Mutating a nanobody against a DUF559 domain-containing protein

The target was a DUF559 domain-containing protein from an unclassified alphaproteobacterium, possibly just one domain of it. The site lay across two helices and the neighbouring strands, mixing hydrophobic side chains with charges of both signs.

Target sequence: MRRARPLAVRNTLETRLWARLRALEGYRFRKASPFRTFTLDFVEHQARLVISLEAGDPGKTRSVHIVRDRLLSEQGYVILRLWRQEADRDLHSAVHRIRQVLADLSADDSL

Starting nanobody: EVQLVESGGGLVQAGGSLRLSCVASGILRPYFSLAWYRQPPGNERDWVATIDGGGTSYADSVKGRFTVSRDNAKNTLYLQMNSLEPEDTATYYCWDGFRRIWGQGTLVTVSS

Folding the sequences together gives this model.
């Protein structure tokens, strides 16, 4: 018997961002994806991009995910941190930023 | 094939300062996870500091003494090391987390 999932019926930042990410053509984002002992907010494995929703002040906040992020970096993932307040206020800019990063990663992925 | 080249290592007295540089032959995007590691003689390679799109982070042993920064126009990563201690003696390595490549290392020796 599968454990019932909480309904994501709230108009949360996570729900709104997920709707935008899964609509991006050419990418296969996953949400709440397991990684070792951690759960990644959003990930696109082909581009090796993790999107991490962070609380706190831009530029000063140290990720509480130091171990997770180091392990991800060792596997070649880029971590894009989105500050919850900023993204919640202006989702369009957050998605635009994500699209720019994805485009850059496609251009830089040649070895 | 992108390469990373560290420089700025050398012999310094305890309490002194050094600034390490790591120059990439390819573009270092601001959101790449770039890091410094160090390998003390006869020991494992230890994480020192990381800079990425969300800011900087440091190992506890170097907080307040070391500062990681980057100059994107020059594709260069820096490590400013102040108040050096003999325990900081190591070969220091630059790491590009996106490309998963290491530099060749630069030796820092801190004498009493």
């Amino acid at each position: 018997m599968r454990r019932a999932r909480p309904l994501a019926v709230r108009n949360t930042l996570e729900t709104r961002l997920w709707a935008r990410l899964r609509a991006l053509e050419g990418y296969r984002f996953r949400k709440a994806s397991p990684f070792r002992t951690f759960t990644l907010d959003f990930v696109e494995h082909q581009a090796r991009l993790v999107i991490s929703l962070e609380a706190g002040d831009p530029g000063k906040t140290r990720s509480v995910h130091i171990v997770r992020d180091r392990l991800l970096s060792e596997q070649g993932y880029v971590i894009l941190r989105l500050w919850r307040q900023e993204a919640d206020r202006d989702l369009h800019s957050a998605v635009h930023r994500i699209r720019q990063v994805l485009a850059d990663l496609s251009a830089d992925d040649s070895l | 094939e992108v390469q990373l080249v560290e420089s700025g290592g050398g012999l310094v007295q305890a309490g002194g300062s050094l600034r390490l540089s790591c120059v990439a032959s390819g573009i270092l995007r601001p959101y790449f996870s770039l890091a410094w590691y160090r390998q003390p003689p006869g020991n494992e390679r230890d994480w020192v500091a990381t800079i990425d799109g969300g800011g900087t982070s440091y190992a506890d042993s170097v907080k307040g003494r070391f500062t990681v920064s980057r100059d994107n126009a020059k594709n260069t990563l820096y490590l400013q090391m102040n108040s050096l201690e003999p325990e900081d003696t190591a070969t220091y390595y630059c790491w590009d987390g996106f490309r998963r490549i290491w530099g060749q290392g630069t030796l820092v020796t801190v004498s009493s």

Numbering runs sequentially along each chain, not by an antibody scheme. All structures and binding outcomes here were computed, and none was measured. Each trial mutated the best design so far, called the reference.

The first trial, R29K/Y31R/G97V, was predicted to leave the binder far less able to bind. Its Arg29 had formed a salt bridge with target Asp108, its Tyr31 had lain against target Val78, Val101 and Leu105 while hydrogen-bonding to Asp104, and its Gly97 had only grazed the surface. No reliable pose emerged, and no single mutation could be blamed.

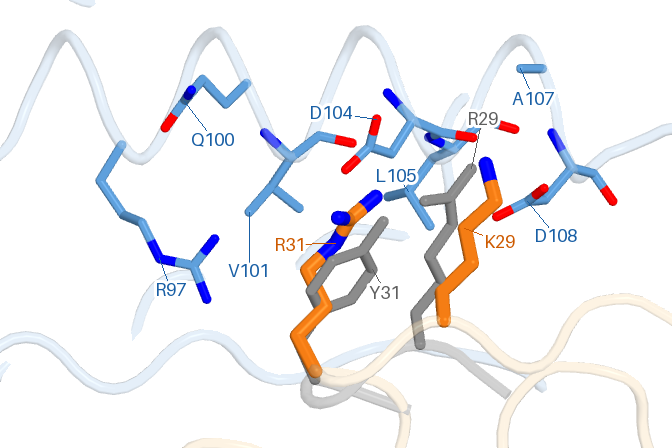
Y31R and R29K overlaid on the reference pose near target Val101, Asp104 and Asp108, with old side chains gray, new ones orange and target residues blue. Each close-up shows one of several predicted models, with close polar atoms joined by dashes; some don't hold up in repeat predictions, and the text doesn't count them.

Honestly, R29Y/G54Y/W95H looked like a step backward in the prediction, with no dependable pose. It removed the charge facing target Asp108, added a ring where glycine had skimmed target Arg81 and Trp83, and shrank the tryptophan contacting target Ser73 and Glu74. Any of these might have been responsible.

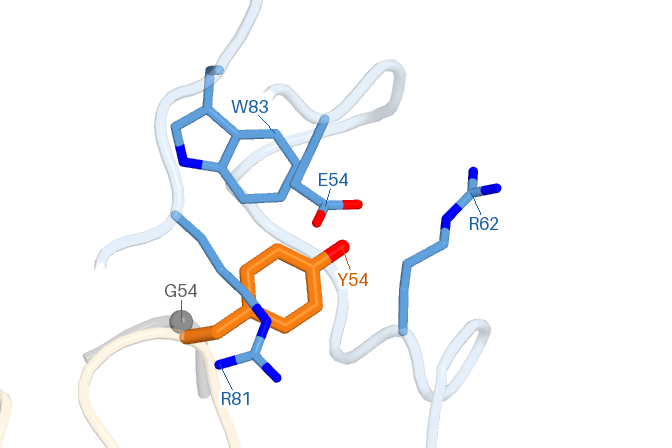
G54Y near target Arg62, Arg81 and Trp83.

Under G55L, predicted affinity went up. The binder's Gly55 in CDR2 had made no lasting contact, whereas leucine rested against target Arg81, and binder Asp52 gained a backbone hydrogen bond to that residue. Arginine's aliphatic stem probably offered leucine a useful packing surface. This variant became the reference.

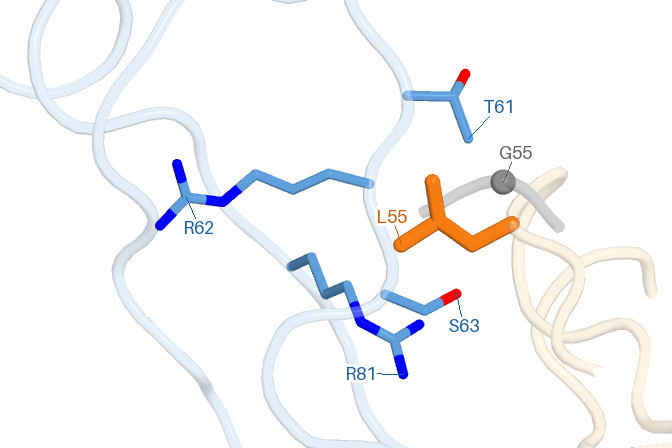
G55L beside target Thr61, Arg62 and Arg81.

The modelled interface for Y31V/F32G/F98W was likely far worse than the reference's, and the binder could not be placed with confidence. All three original aromatics had touched target Val78, and Phe98 had also reached target Arg48 and Leu105. Reshaping them together may have disturbed that shared packing.

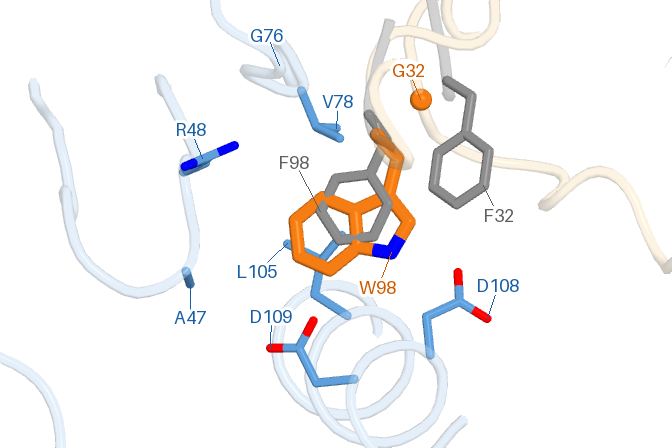
F98W and F32G near target Arg48, Val78, Leu105 and Asp108.

The G53D variant was expected to bind about as well as the reference, which was retained. Like the glycine, the aspartate only brushed target Arg81 and formed no salt bridge. Binder Asp52 lost its backbone hydrogen bond to Arg81 and binder Arg100 lost its packing against target Gln75, at little apparent cost.

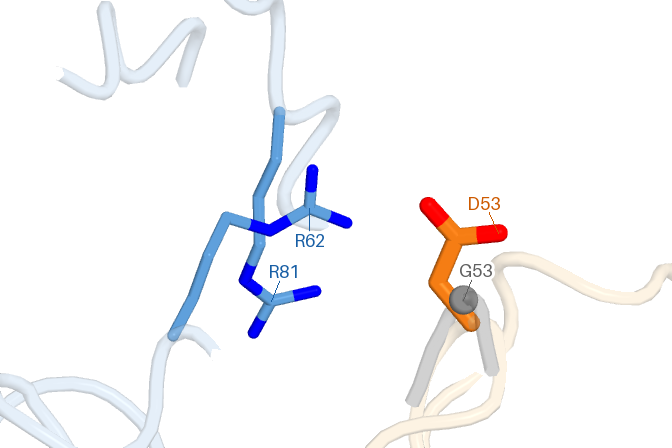
G53D near target Arg62 and Arg81.

W95Q looked like a large step backward in the model, with no convincing pose. The binder's Trp95 in CDR3 had hydrogen-bonded to target Ser73 and leaned on Glu74. Glutamine can donate a hydrogen bond too, so the indole's breadth and rigidity probably mattered, as would also fit the earlier histidine variant.

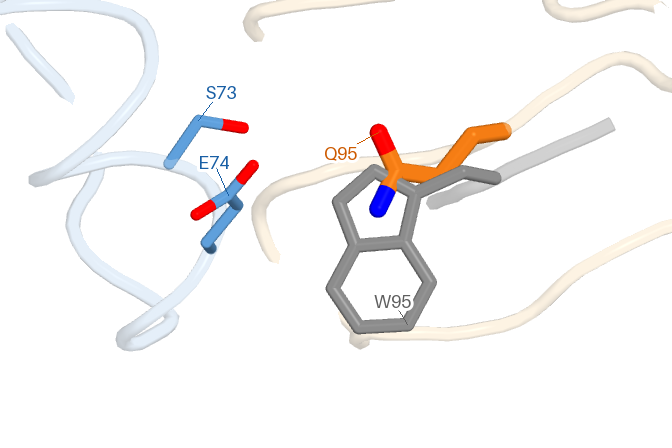
W95Q beside target Ser73 and Glu74.

Under Y31V alone, computed affinity fell steeply and the pose became uncertain. Valine could not supply the tyrosine's hydrogen bond to target Asp104 and had less reach toward Val78 and Val101. In this background, apparently, nothing made up the difference.

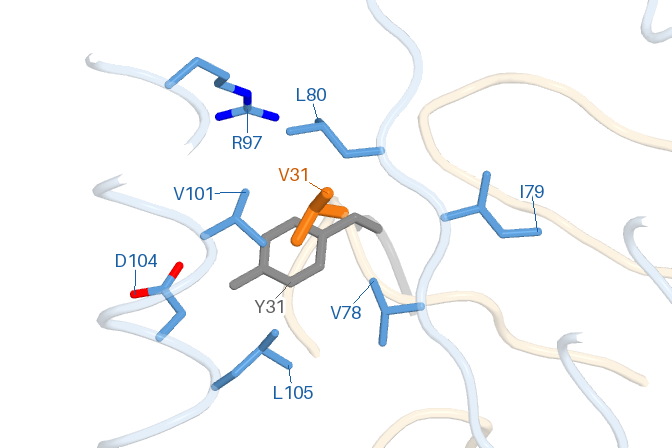
Y31V near target Val78, Val101 and Asp104.

For R99V, the predicted interface was likely much poorer than the reference's, again without a settled pose. The binder's Arg99 had scarcely touched target Asp108 and Ser110, so contacts did not explain this. Longer-range attraction to the acidic helix was one possibility.

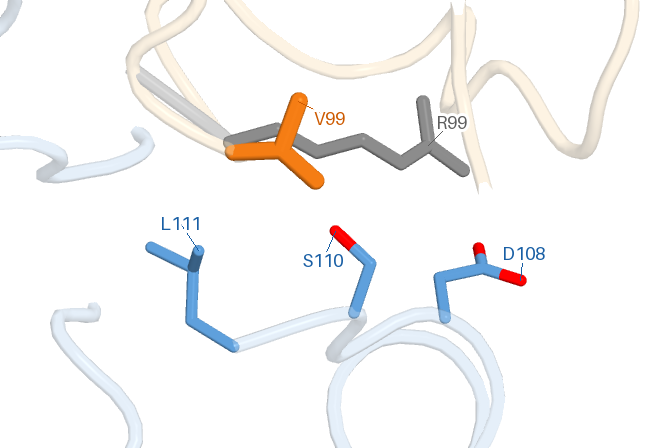
R99V overlaid on the reference pose near target Asp108 and Ser110.

The Y31V/G53D/F98W variant was predicted to be better able to bind. Val31 made only glancing contacts, but binder Asp53 now formed a salt bridge with target Arg97. Trp98 kept the phenylalanine's backbone hydrogen bond to target Arg48 and its packing on Arg48, Val78 and Leu105, and added a hydrogen bond to the Asp108 backbone. Binder Phe32 left target Val78, and Asp52 lost its backbone bond to Arg81.

Alone, Y31V had been damaging and G53D neutral, so the benefit seemed to depend on the combination. All three mutations joined G55L in the new reference.

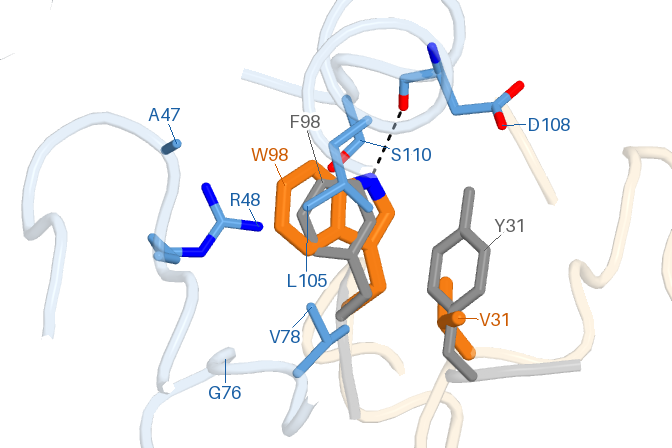
F98W and Y31V near target Arg48, Val78, Leu105 and Asp108.

R29F looked like a major setback in the prediction and yielded no trustworthy pose. The binder's Arg29 in CDR1 had by then been bridging both Asp104 and Asp108 of the target. A phenyl ring can pack but cannot pair with carboxylates, which probably accounted for the loss.

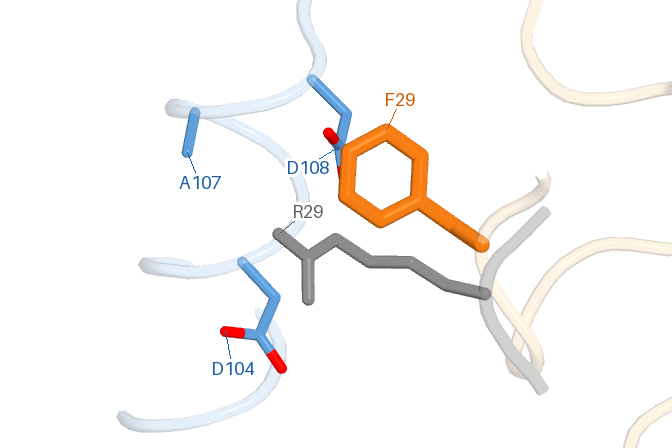
R29F overlaid on the reference pose beside target Asp104 and Asp108.

Under F32W/S33T/S57G, expected affinity dropped sharply, with no clear placement of the binder. Its Phe32 had rested on target Leu105 and Asp108, its Ser33 had hydrogen-bonded to target Ser73, and its Ser57 had touched target Ile66. Crowding at the first two positions or lost contact at the third could each have contributed.

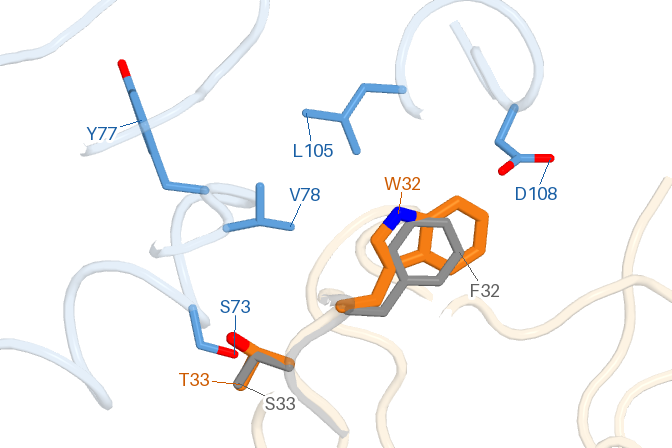
F32W and S33T overlaid on the reference pose near target Ser73, Leu105 and Asp108.

The computed interface for S33Q was likely far worse than the reference's, and no firm pose was found. The binder's serine had made a hydrogen bond to target Ser73. Glutamine is also polar, but was probably too long for that spacing.

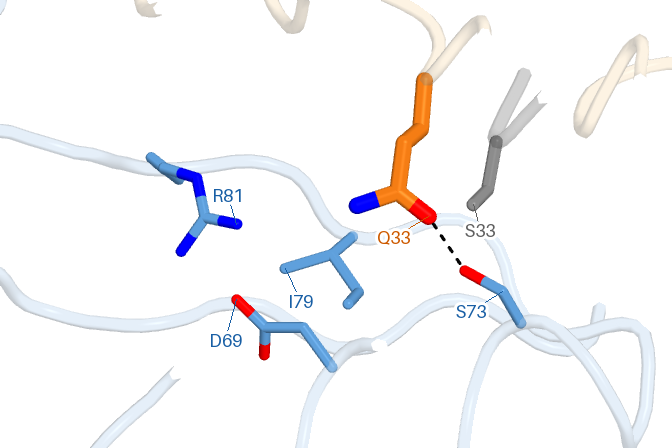
S33Q near target Asp69, Ser73 and Ile79.

The F32G variant was predicted to be far better able to bind. The binder gave up Phe32's packing on target Leu105 and Asp108, and glycine merely grazed Val78. Binder Trp98, however, gained packing on target Val101 and Asp104 and a hydrogen bond to Asp108, while losing its backbone bond to Arg48. Binder Arg29 stopped packing on Asp108 but kept both salt bridges, and binder Asp52 no longer sat close to the like-charged target Asp69. Removing the ring probably let the tryptophan settle against the helix.

This became the reference. It differed from the earlier Y31V/F32G/F98W variant only by G53D, so room for the tryptophan was not enough by itself, and Asp53 appeared decisive in this setting.

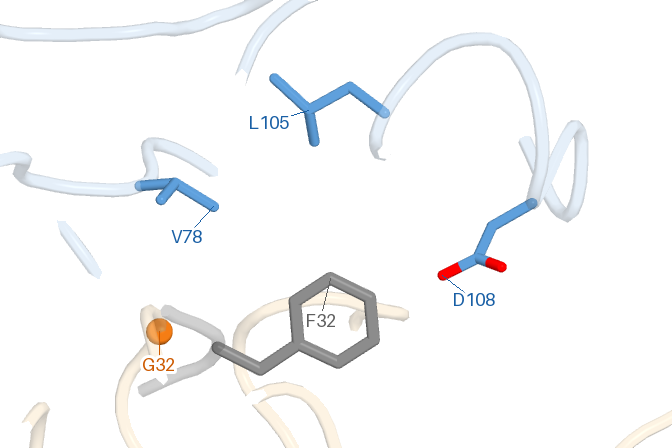
F32G near target Val78, Leu105 and Asp108.

Frankly, R29K/R99H/R100S looked like a long step backward in the model, with no credible pose. The binder's Arg29 and Arg99 had both formed salt bridges with target Asp108, and its Arg100 had hydrogen-bonded to the backbone of target Gly76. Lysine kept one positive charge, but the three effects could not be separated.

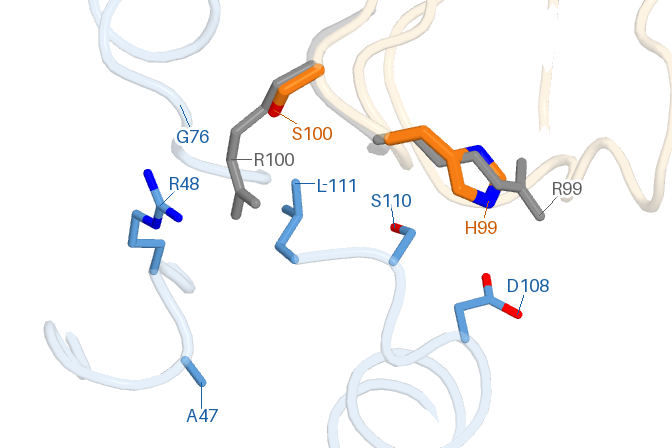
R100S and R99H overlaid on the reference pose near target Arg48, Gly76 and Asp108.

Under R29L/R99M/R100M, predicted affinity plunged and the pose was again unresolved. These side chains preserved some of the arginines' aliphatic bulk but none of their charge, suggesting that packing could not replace the polar contacts with target Asp104, Asp108 and Gly76.

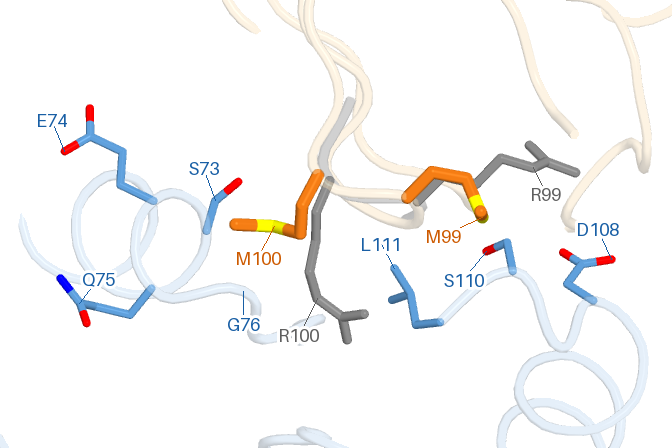
R100M and R99M overlaid on the reference pose near target Gly76 and Asp108.

For R100D, the modelled interface was likely much worse than the reference's, with no stable placement. The binder's Arg100 had sat near target Arg48, so reversing its charge might have relieved a repulsion. Aspartate, though, is short and cannot donate the hydrogen bond to the target's Gly76 backbone, which may have mattered more.

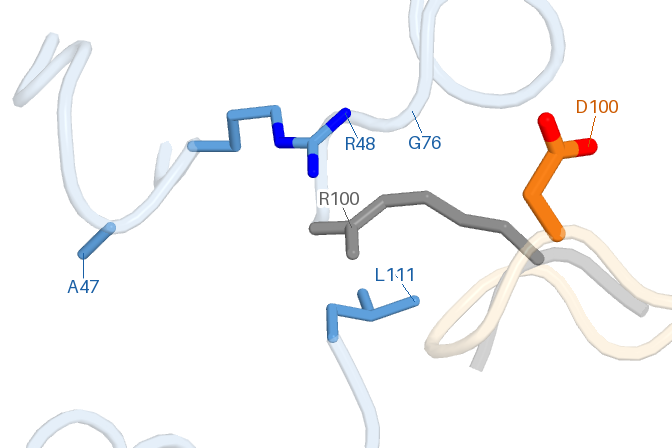
R100D overlaid on the reference pose near target Arg48 and Gly76.

The best design overall carried Y31V/F32G/G53D/G55L/F98W. It had a confidently modelled interface and was predicted to bind far better than the start.

Final nanobody: EVQLVESGGGLVQAGGSLRLSCVASGILRPVGSLAWYRQPPGNERDWVATIDDGLTSYADSVKGRFTVSRDNAKNTLYLQMNSLEPEDTATYYCWDGWRRIWGQGTLVTVSS

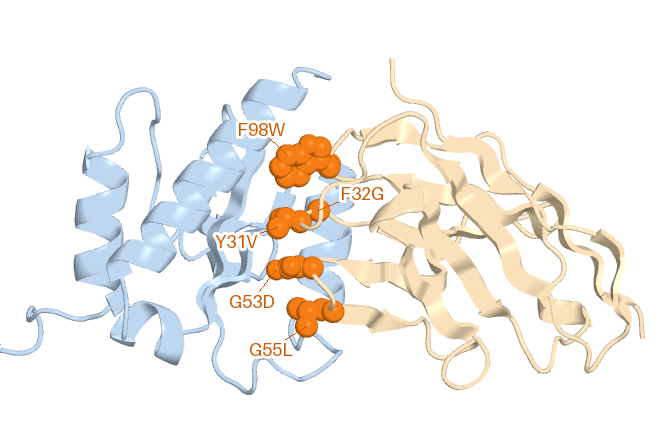
The final complex, with the target pale blue, the binder pale orange and side chains that differ from the start as orange spheres.

For this target, the predictions favored a tryptophan at binder position 98, spread over target Val78, Val101 and Leu105, with small residues at 31 and 32. That arrangement was favored only alongside binder Asp53, which paired with target Arg97. They also favored arginines at 29 and 99 facing target Asp104 and Asp108, an arginine at 100 reaching target Gly76, and tryptophan at 95 and a small serine at 33 near target Ser73. Binder Asp52 and Leu55 suited the charged tip and aliphatic stem of target Arg81, while framework Trp47, never varied, covered target Ile66 and Arg70.

The predictions argued against replacing those three arginines, shrinking Trp95, lengthening Ser33, or trimming Tyr31 without accompanying changes. They also cautioned against discarding a mutation after one background, since Y31V, F32G and G53D each fared differently once other positions had changed.